# Reshaping a minibinder against Csm2

The target is Csm2 from Fervidobacterium, a small subunit of a type III CRISPR complex. Its binding site is a mostly helical surface with an adjoining loop, where hydrophobic patches lie among charged side chains.

Target sequence: MVSSFVQGNAGAGTNVAAEFEKVKELIANLQEDYNTLHEKARNIASNIQINSTKLRKFYNHVKKIEVSGLEEADVEKILKRELNKFLAVLLYDVGREERNQEQLKKLAEGMKKVVDVVKQKNGVEIKKAYNLFTDFFEALVAYHRYYEAINNSKSR

Starting binder: MNFPKNLTEEQEEEFDEINDEFVEVLQSLKEIYLRLKKMGMSKELQERVRKAFLEVVDASEELALDLVS

A model of the two together, with the target as the first chain:
């Protein structure tokens, strides 16, 4: 990467919205391309300037209820409800964000597009789409924590 | 965005605690339902517990949606 005077090149080369569009496409088509999902998670994580603890908190909202053993229609309802809760909490935090609101907004917009695709799935497909989403999100949290740690050690 | 409730830090902590309690209640109701089903208890009883579980799922969602209503 060249200096900051070559503005937009690093930012233009890493388009968070475009990375989320690829994730959305993979999940919409139920494509188990985990290497690409993780690559996109990494790219997003390196370009979103938010607190790693906050991101992990959002992820924890997604995975709290075990659905094993429940009927397919109930699983579908529960997973859609959990995703609605996640989006609501995320949107609440966007509205209250003082320092990094534009960055949190980019995350929220991308997440909403992906989550909306998951919510359109039914039956066994929503379980698969949900797992693709949570795998992507877990990777996002992990990469974001790594990049945050590196950046903090550099500032010290 | 002009829609979120404006909770204090204490209220945000209380909200998180209520969410955790909802999760605990939901897991307990789910376990009760599945155990009644495995025991072969009446379908009426199973359905009553299942409906209660799903109502609490809905309430838990509504709690979160109320933040941004």
């Amino acid at each position: 990467m060249v200096s900051s005077f070559v503005q937009g090149n690093a930012g233009a080369g890493t388009n968070v919205a475009a990375e989320f569009e690829k994730v959305k496409e993979l999940i919409a088509n139920l494509q188990e391309d985990y290497n690409t999902l993780h690559e996109k998670a990494r790219n997003i994580a390196s370009n979103i300037q938010i607190n790693s603890t906050k991101l992990r908190k959002f992820y924890n909202h997604v995975k709290k209820i075990e659905v094993s053993g429940l009927e397919e229609a109930d699983v579908e309802k529960i997973l859609k409800r959990e995703l609605n809760k996640f989006l609501a909490v995320l949107l609440y935090d966007v509205g209250r964000e003082e320092r990094n609101q534009e960055q949190l907004k980019k995350l929220a917009e991308g997440m909403k597009k992906v989550v909306d695709v998951v919510k359109q799935k039914n039956g066994v497909e929503i379980k698969k789409a949900y797992n693709l989403f949570t795998d992507f999100f877990e990777a996002l949290v992990a990469y974001h924590r790594y990049y945050e740690a590196i950046n903090n050690s550099k500032s010290r | 965005m002009n829609f979120p409730k404006n909770l204090t830090e204490e209220q945000e902590e209380e909200f998180d605690e209520i969410n955790d309690e909802f999760v605990e209640v939901l897991q307990s109701l789910k376990e009760i339902y599945l155990r009644l089903k495995k025991m072969g208890m009446s379908k009426e009883l199973q359905e009553r517990v299942r409906k209660a579980f799903l109502e609490v799922v809905d309430a838990s969602e509504e709690l979160a949606l109320d933040l941004v209503s």

The 69-residue binder has an N-terminal loop and two helices. Its loop lies near target Tyr92 and Arg96, helix 1 runs past target Lys57 toward Glu71, and helix 2 follows the target from Asp74 to Tyr92.

All structures and binding effects here are computed, with no experimental measurements behind them. Each mutant is compared with the parent sequence, the best design up to that point. Mutated residues always belong to the binder, and their contact partners to the target.

## 1. P4L+K37F+E61V+L67Y

Pro4 in the loop and Leu67 in helix 2 touch target Tyr92, while Lys37 pairs with Glu71. Glu61 forms a salt bridge with target Arg81, hydrogen-bonds to Asn84 and rests against Lys85.

Predicted affinity falls sharply, and no reliable binding pose emerges. Losing two salt bridges is a plausible cause.

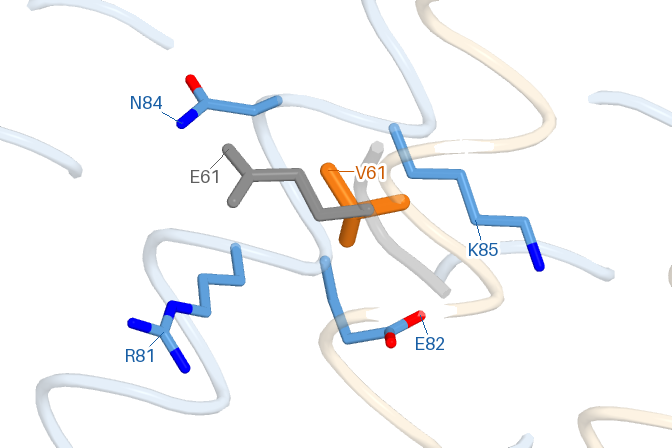
E61V beside target Arg81, Asn84 and Lys85, with the old side chain gray, the new one orange and target residues blue. Only one of the repeated predictions is pictured each time, with dashes for its possible hydrogen bonds; the text counts only contacts that most of the models share.

## 2. F3G+L54M+A64I+L65F

Phe3 touches target Leu91. Along helix 2, Leu54 meets Asp74, Ala64 meets Lys85, and Leu65 grazes Asn84 and Ala88.

The modelled interface deteriorates badly. Met54 adds target Lys77 and Ile78, and Phe65 leans on Ala88, but Gly3 loses contact and polar bonds elsewhere disappear. Glycine may loosen the loop, or branched Ile64 may fit awkwardly against Lys85.

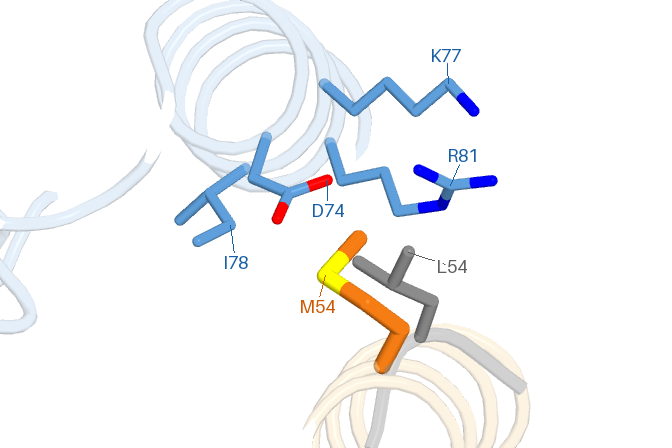
L54M among target Asp74, Lys77, Ile78 and Arg81.

## 3. F53Y+S60D+E61D+A64I

In helix 2, Phe53 covers target Leu70 and Ile78, while Ser60, Glu61 and Ala64 surround target Lys85.

A large fall in predicted affinity follows, leaving the binder's placement uncertain. Asp61 keeps the negative charge but may be too short to reach both Arg81 and Asn84.

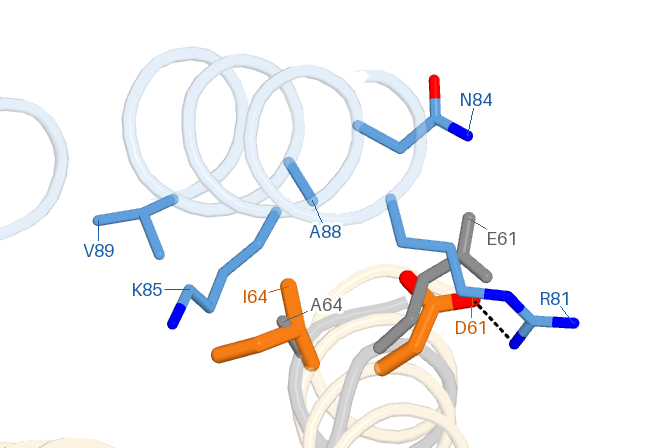
E61D and A64I near target Arg81, Asn84, Lys85 and Ala88.

## 4. K30F+F53W

Lys30 in helix 1 hydrogen-bonds to the backbone of target Glu66. Both it and Phe53 touch target Leu70.

Predicted affinity drops steeply, with no dependable pose. Phenylalanine's side chain cannot donate that hydrogen bond, and two bulkier residues could crowd Leu70.

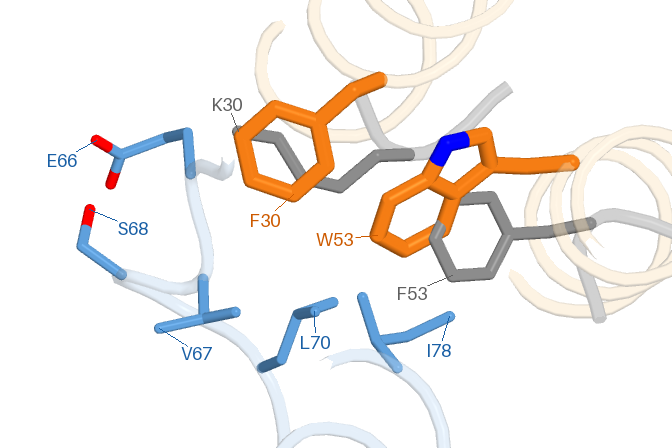
K30F and F53W around target Glu66, Leu70 and Ile78.

## 5. D16E+L26A

In helix 1, Asp16 forms a salt bridge with target Lys57, and Leu26 touches Ile65.

The modelled interface improves, making this the parent sequence. Glu16 lies along Lys57 and hydrogen-bonds to target His61. Ala26 only brushes Ile65, but binder Phe53 now reaches it. Glutamate's extra length, the room left by alanine, or both may help.

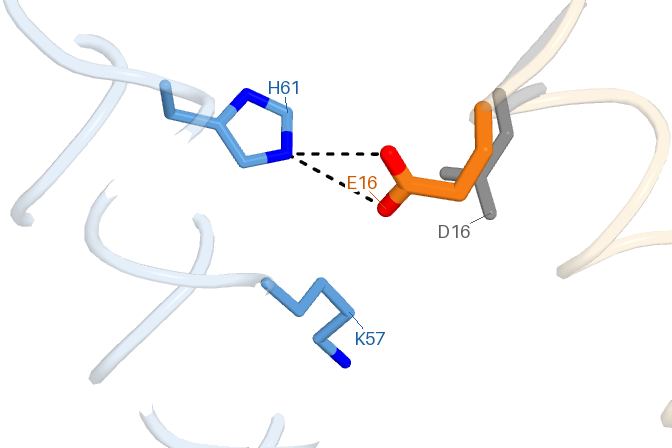
D16E beside target Lys57 and His61.

## 6. N19Q+L67E

Asn19 in helix 1 hydrogen-bonds to target Lys85, and Leu67 rests on Tyr92.

Predicted affinity falls a long way. Gln19 trades its bond for contact with target His61, and Glu67 finds no lasting partner. Both losses probably matter, since a carboxylate is a poor substitute for leucine against an aromatic ring.

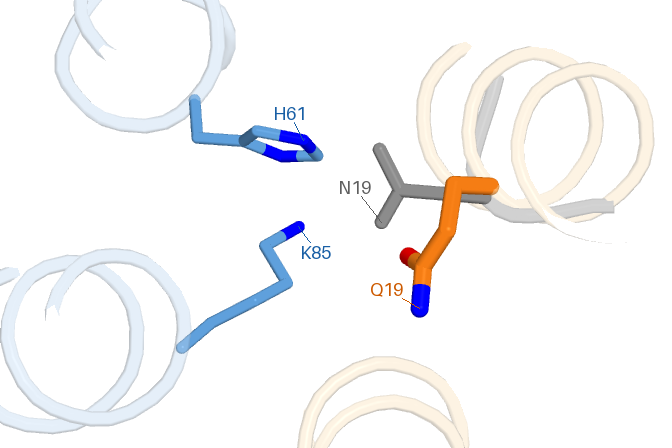
N19Q with target His61 and Lys85.

## 7. P4V+N19H+Q27N+E31N

Pro4 now only grazes target Tyr92. Asn19 bonds to Lys85, Gln27 bonds to the Glu66 backbone, and Glu31 has no regular partner.

Predicted affinity rises, and all four mutations are carried forward. Val4 nestles against target Tyr92, Gly95 and Arg96. His19 hydrogen-bonds to both His61 and Lys85, and Asn27 to the backbones of Lys64 and Glu66. Better loop packing and added hydrogen bonds may share the credit.

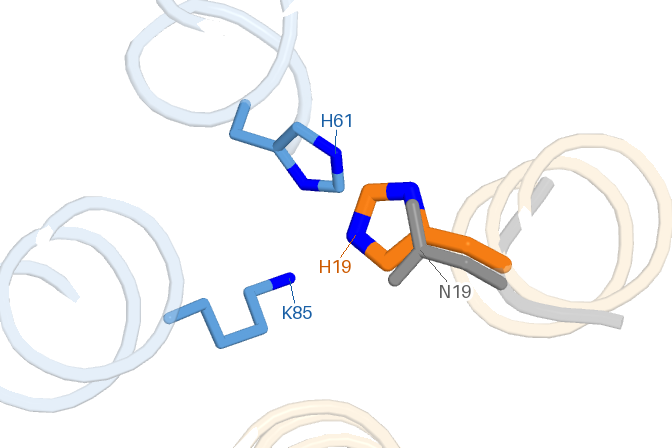
N19H with target His61 and Lys85.

## 8. L7F+E16K+E61A+A64G

Leu7 holds target Tyr92 and Arg96 through backbone hydrogen bonds, and Glu16 contacts Lys57 and His61. Glu61 and Ala64 flank target Lys85.

The modelled interface deteriorates severely, and no convincing pose remains. Likely contributors are repulsion between Lys16 and target Lys57, the missing Glu61 carboxylate, and a helix-weakening glycine.

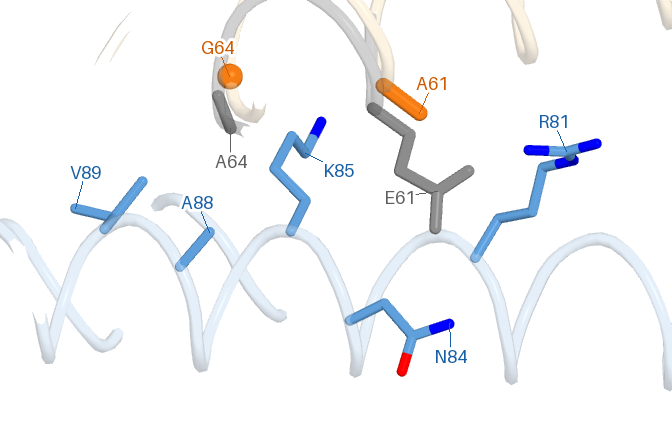
E61A and A64G near target Arg81, Asn84, Lys85 and Ala88.

## 9. K30R+V68R

Lys30 engages target Glu66 and Leu70. At the end of helix 2, Val68 sits against Ala88, Leu91 and Tyr92.

Predicted affinity falls heavily. Arg30 adds hydrogen bonds to target Ser68, but Arg68 leaves Leu91, and the binder's loop loses contacts with Tyr92, Gly95 and Arg96. A long, charged side chain on this hydrophobic patch may displace the loop.

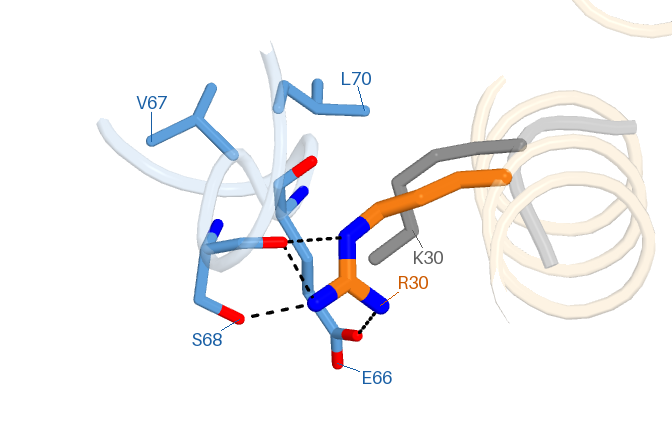
K30R beside target Glu66, Ser68 and Leu70.

## 10. N2Y+A26L+K30E+F53Y

Asn2 has no steady partner, and Ala26 skims target Ile65. Lys30 pairs with Glu66, while Phe53 spans Ile65, Leu70 and Ile78.

Here the modelled interface deteriorates. Tyr2 gains bonds to the backbones of target Leu91 and Gly95, but Glu30 loses lysine's bonds to Glu66, Leu26 makes no lasting contact, and Tyr53 keeps only Ile78. These losses seem to outweigh the gain.

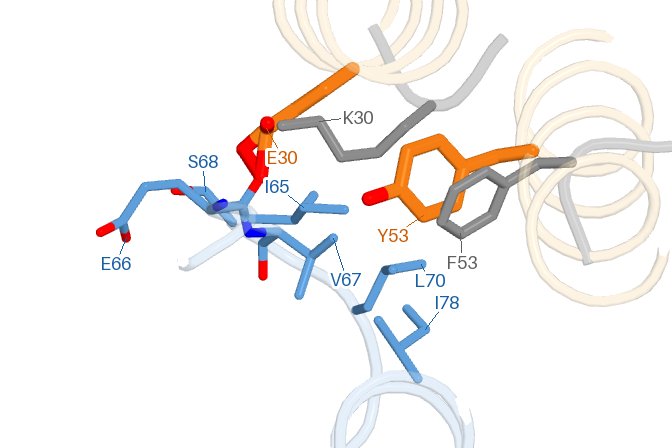
K30E and F53Y among target Ile65, Glu66, Leu70 and Ile78.

## 11. L7I+E12K+R50K+E61M

Leu7 and Glu12 both contact target Tyr92. Arg50 and Glu61 form salt bridges with Asp74 and Arg81, respectively.

Predicted affinity plunges, and the binder cannot be placed reliably. Methionine cannot replace Glu61's salt bridge, and Lys12 may be repelled by nearby basic target residues.

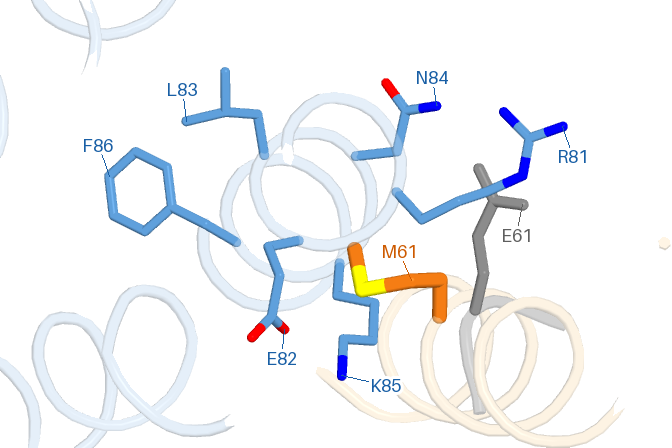
E61M, laid onto the parent's pose, near target Arg81, Asn84 and Lys85.

## 12. N2S+E16L+S28A+D58Q

Asn2 and Ser28 make no consistent contact. Glu16 meets target Lys57 and His61, and Asp58 in helix 2 pairs with Lys77 and Arg81.

The modelled interface improves, giving a new parent sequence. Leu16 fits against target Lys57, Phe58 and His61, and binder Glu13 gains a salt bridge to Lys57. Gln58 simply rests on Arg81, while Ser2 and Ala28 remain unengaged. Leucine's hydrophobic packing is a likely explanation, though it is not tested alone.

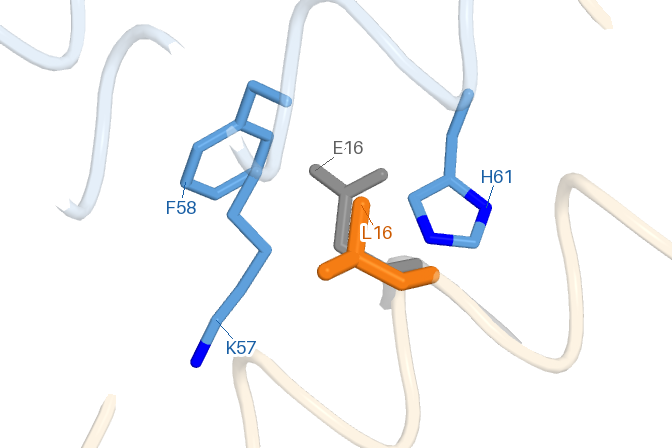
E16L beside target Lys57, Phe58 and His61.

## 13. L16Y+F53M+Q58E+S60Q

Leu16 and Phe53 occupy the patches around target Phe58 and Leu70. Gln58 touches Arg81, and Ser60 hydrogen-bonds to Lys85.

Predicted affinity is essentially unchanged, so the parent sequence stays. Tyr16 loses target Phe58 and Met53 retains only Leu70, but Glu58 pairs with Arg81 and Gln60 adds packing against Lys85. Gains and losses may cancel.

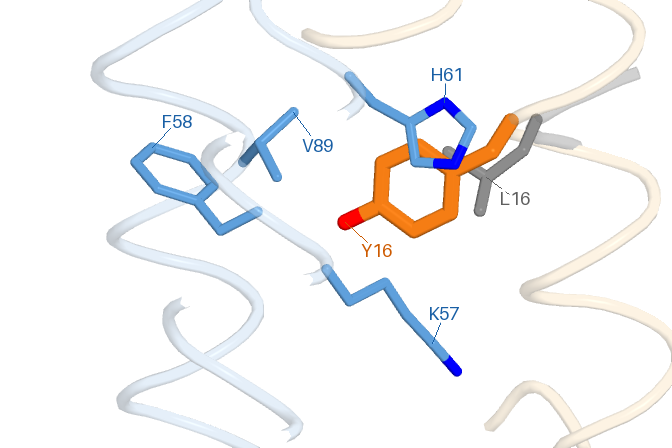
L16Y near target Lys57, Phe58, His61 and Val89.

## 14. Y33A+L34W+Q58L+L65M

Late in helix 1, Tyr33 touches target Leu70 and hydrogen-bonds to Glu71, while Leu34 meets Gly69. Gln58 contacts Arg81, and Leu65 skims Asn84 and Ala88.

The modelled interface deteriorates greatly. Ala33 and Trp34 both lose contact, and binder Lys37 loses its salt bridge to Glu71. Leu58 and Met65 keep the earlier contacts, which points to a weakened hold on the target loop.

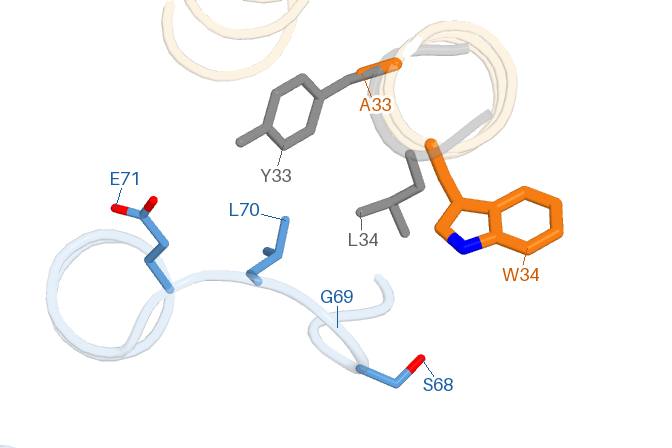
L34W and Y33A beside target Gly69, Leu70 and Glu71.

## 15. D20L+A26Y+R50K+E61V

In helix 1, Asp20 hydrogen-bonds to target His61 and Ala26 touches Ile65. Arg50 and Glu61 pair with Asp74 and Arg81.

Predicted affinity falls drastically, without a trustworthy pose. Removing Glu61 is again a suspect, although Tyr26 may also be too large.

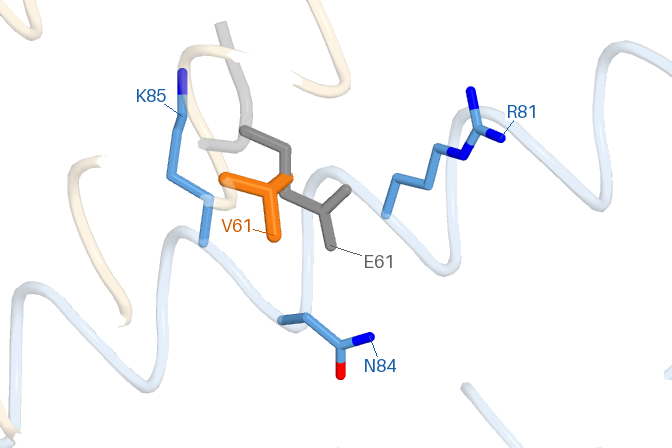
E61V with target Arg81, Asn84 and Lys85.

## 16. D20N+K30Q+L34F+L54Y

Asp20 bonds to target His61, Lys30 and Leu34 line the target loop, and Leu54 touches Asp74 and Ile78.

The result is a much poorer modelled interface. Gln30 bonds to the Glu66 backbone and Tyr54 to Asp74, but Asn20 loses His61 and Phe34 loses Gly69. The binder's loop also sheds contacts with target Gly95 and Arg96, suggesting a broader shift in position.

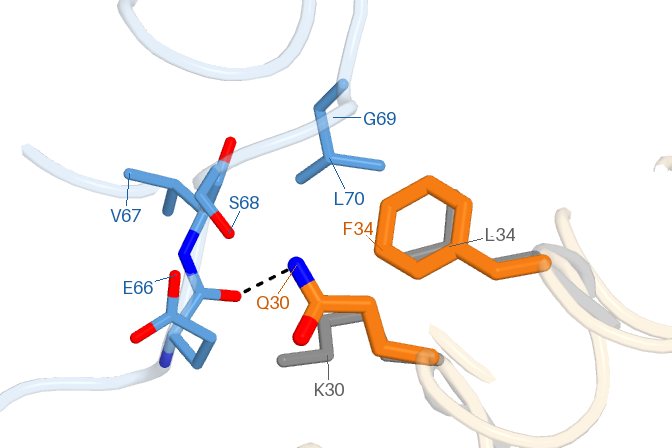
K30Q and L34F along target Glu66, Gly69 and Leu70.

## 17. L16V+V23W+R50Y+L54R

Leu16 lies against target Lys57, Phe58 and His61, and Val23 against Ile65. Arg50 pairs with Asp74, which Leu54 touches along with Ile78.

Predicted affinity falls sharply, and the pose is unresolved. Tryptophan may overfill the space by Ile65, and Tyr50 cannot keep the salt bridge, but there are no reliable contacts to confirm a cause.

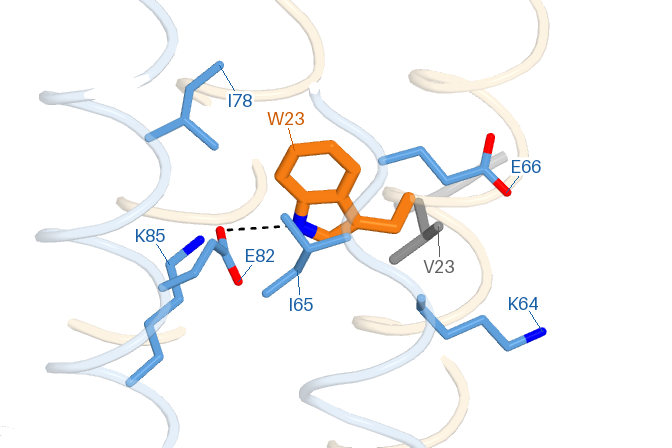
V23W among target Lys64, Ile65, Ile78 and Lys85.

## What this target wants from a binder

Mutant 12 is the best design overall, with a modelled interface far better than the starting one. It carries N2S+P4V+D16L+N19H+L26A+Q27N+S28A+E31N+D58Q.

Final sequence: MSFVKNLTEEQEEEFLEIHDEFVEVANALKNIYLRLKKMGMSKELQERVRKAFLEVVQASEELALDLVS

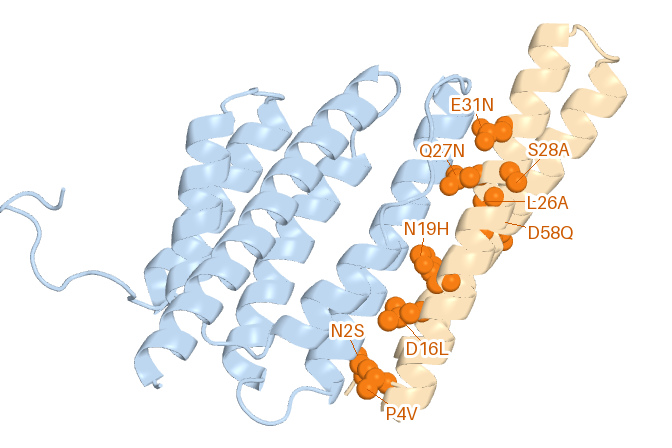
The final complex, with the target pale blue, the binder pale orange and side chains that differ from the start as orange spheres.

Because every mutant combines mutations, preferences at single positions are inferences. The predictions favor closely fitting nonpolar side chains on three target patches. Binder Leu16 meets target Phe58 and His61. Binder Val23, Ala26, Phe53, Leu54 and Val57 together cover target Ile65, Leu70 and Ile78. Binder Val4, Leu7, Leu67 and Val68 surround target Tyr92.

They also favor well-placed polar partners, especially binder Glu61 against target Arg81, Asn84 and Lys85: every mutant replacing it lacks a reliable pose. Binder His19 and Asp20 supply hydrogen bonds around target His61, and binder Arg50 pairs with target Asp74. Binder Asn27, Lys30, Tyr33, Leu34 and Lys37 hold the target loop with a mix of packing and polar bonds.

The predictions argue against charges at binder positions 67 and 68, aromatic bulk at 23, 26, 30 and 34, anything larger than phenylalanine at 53, and isoleucine or glycine at 64. New contacts appear most useful when they leave the packing at both ends of the site intact.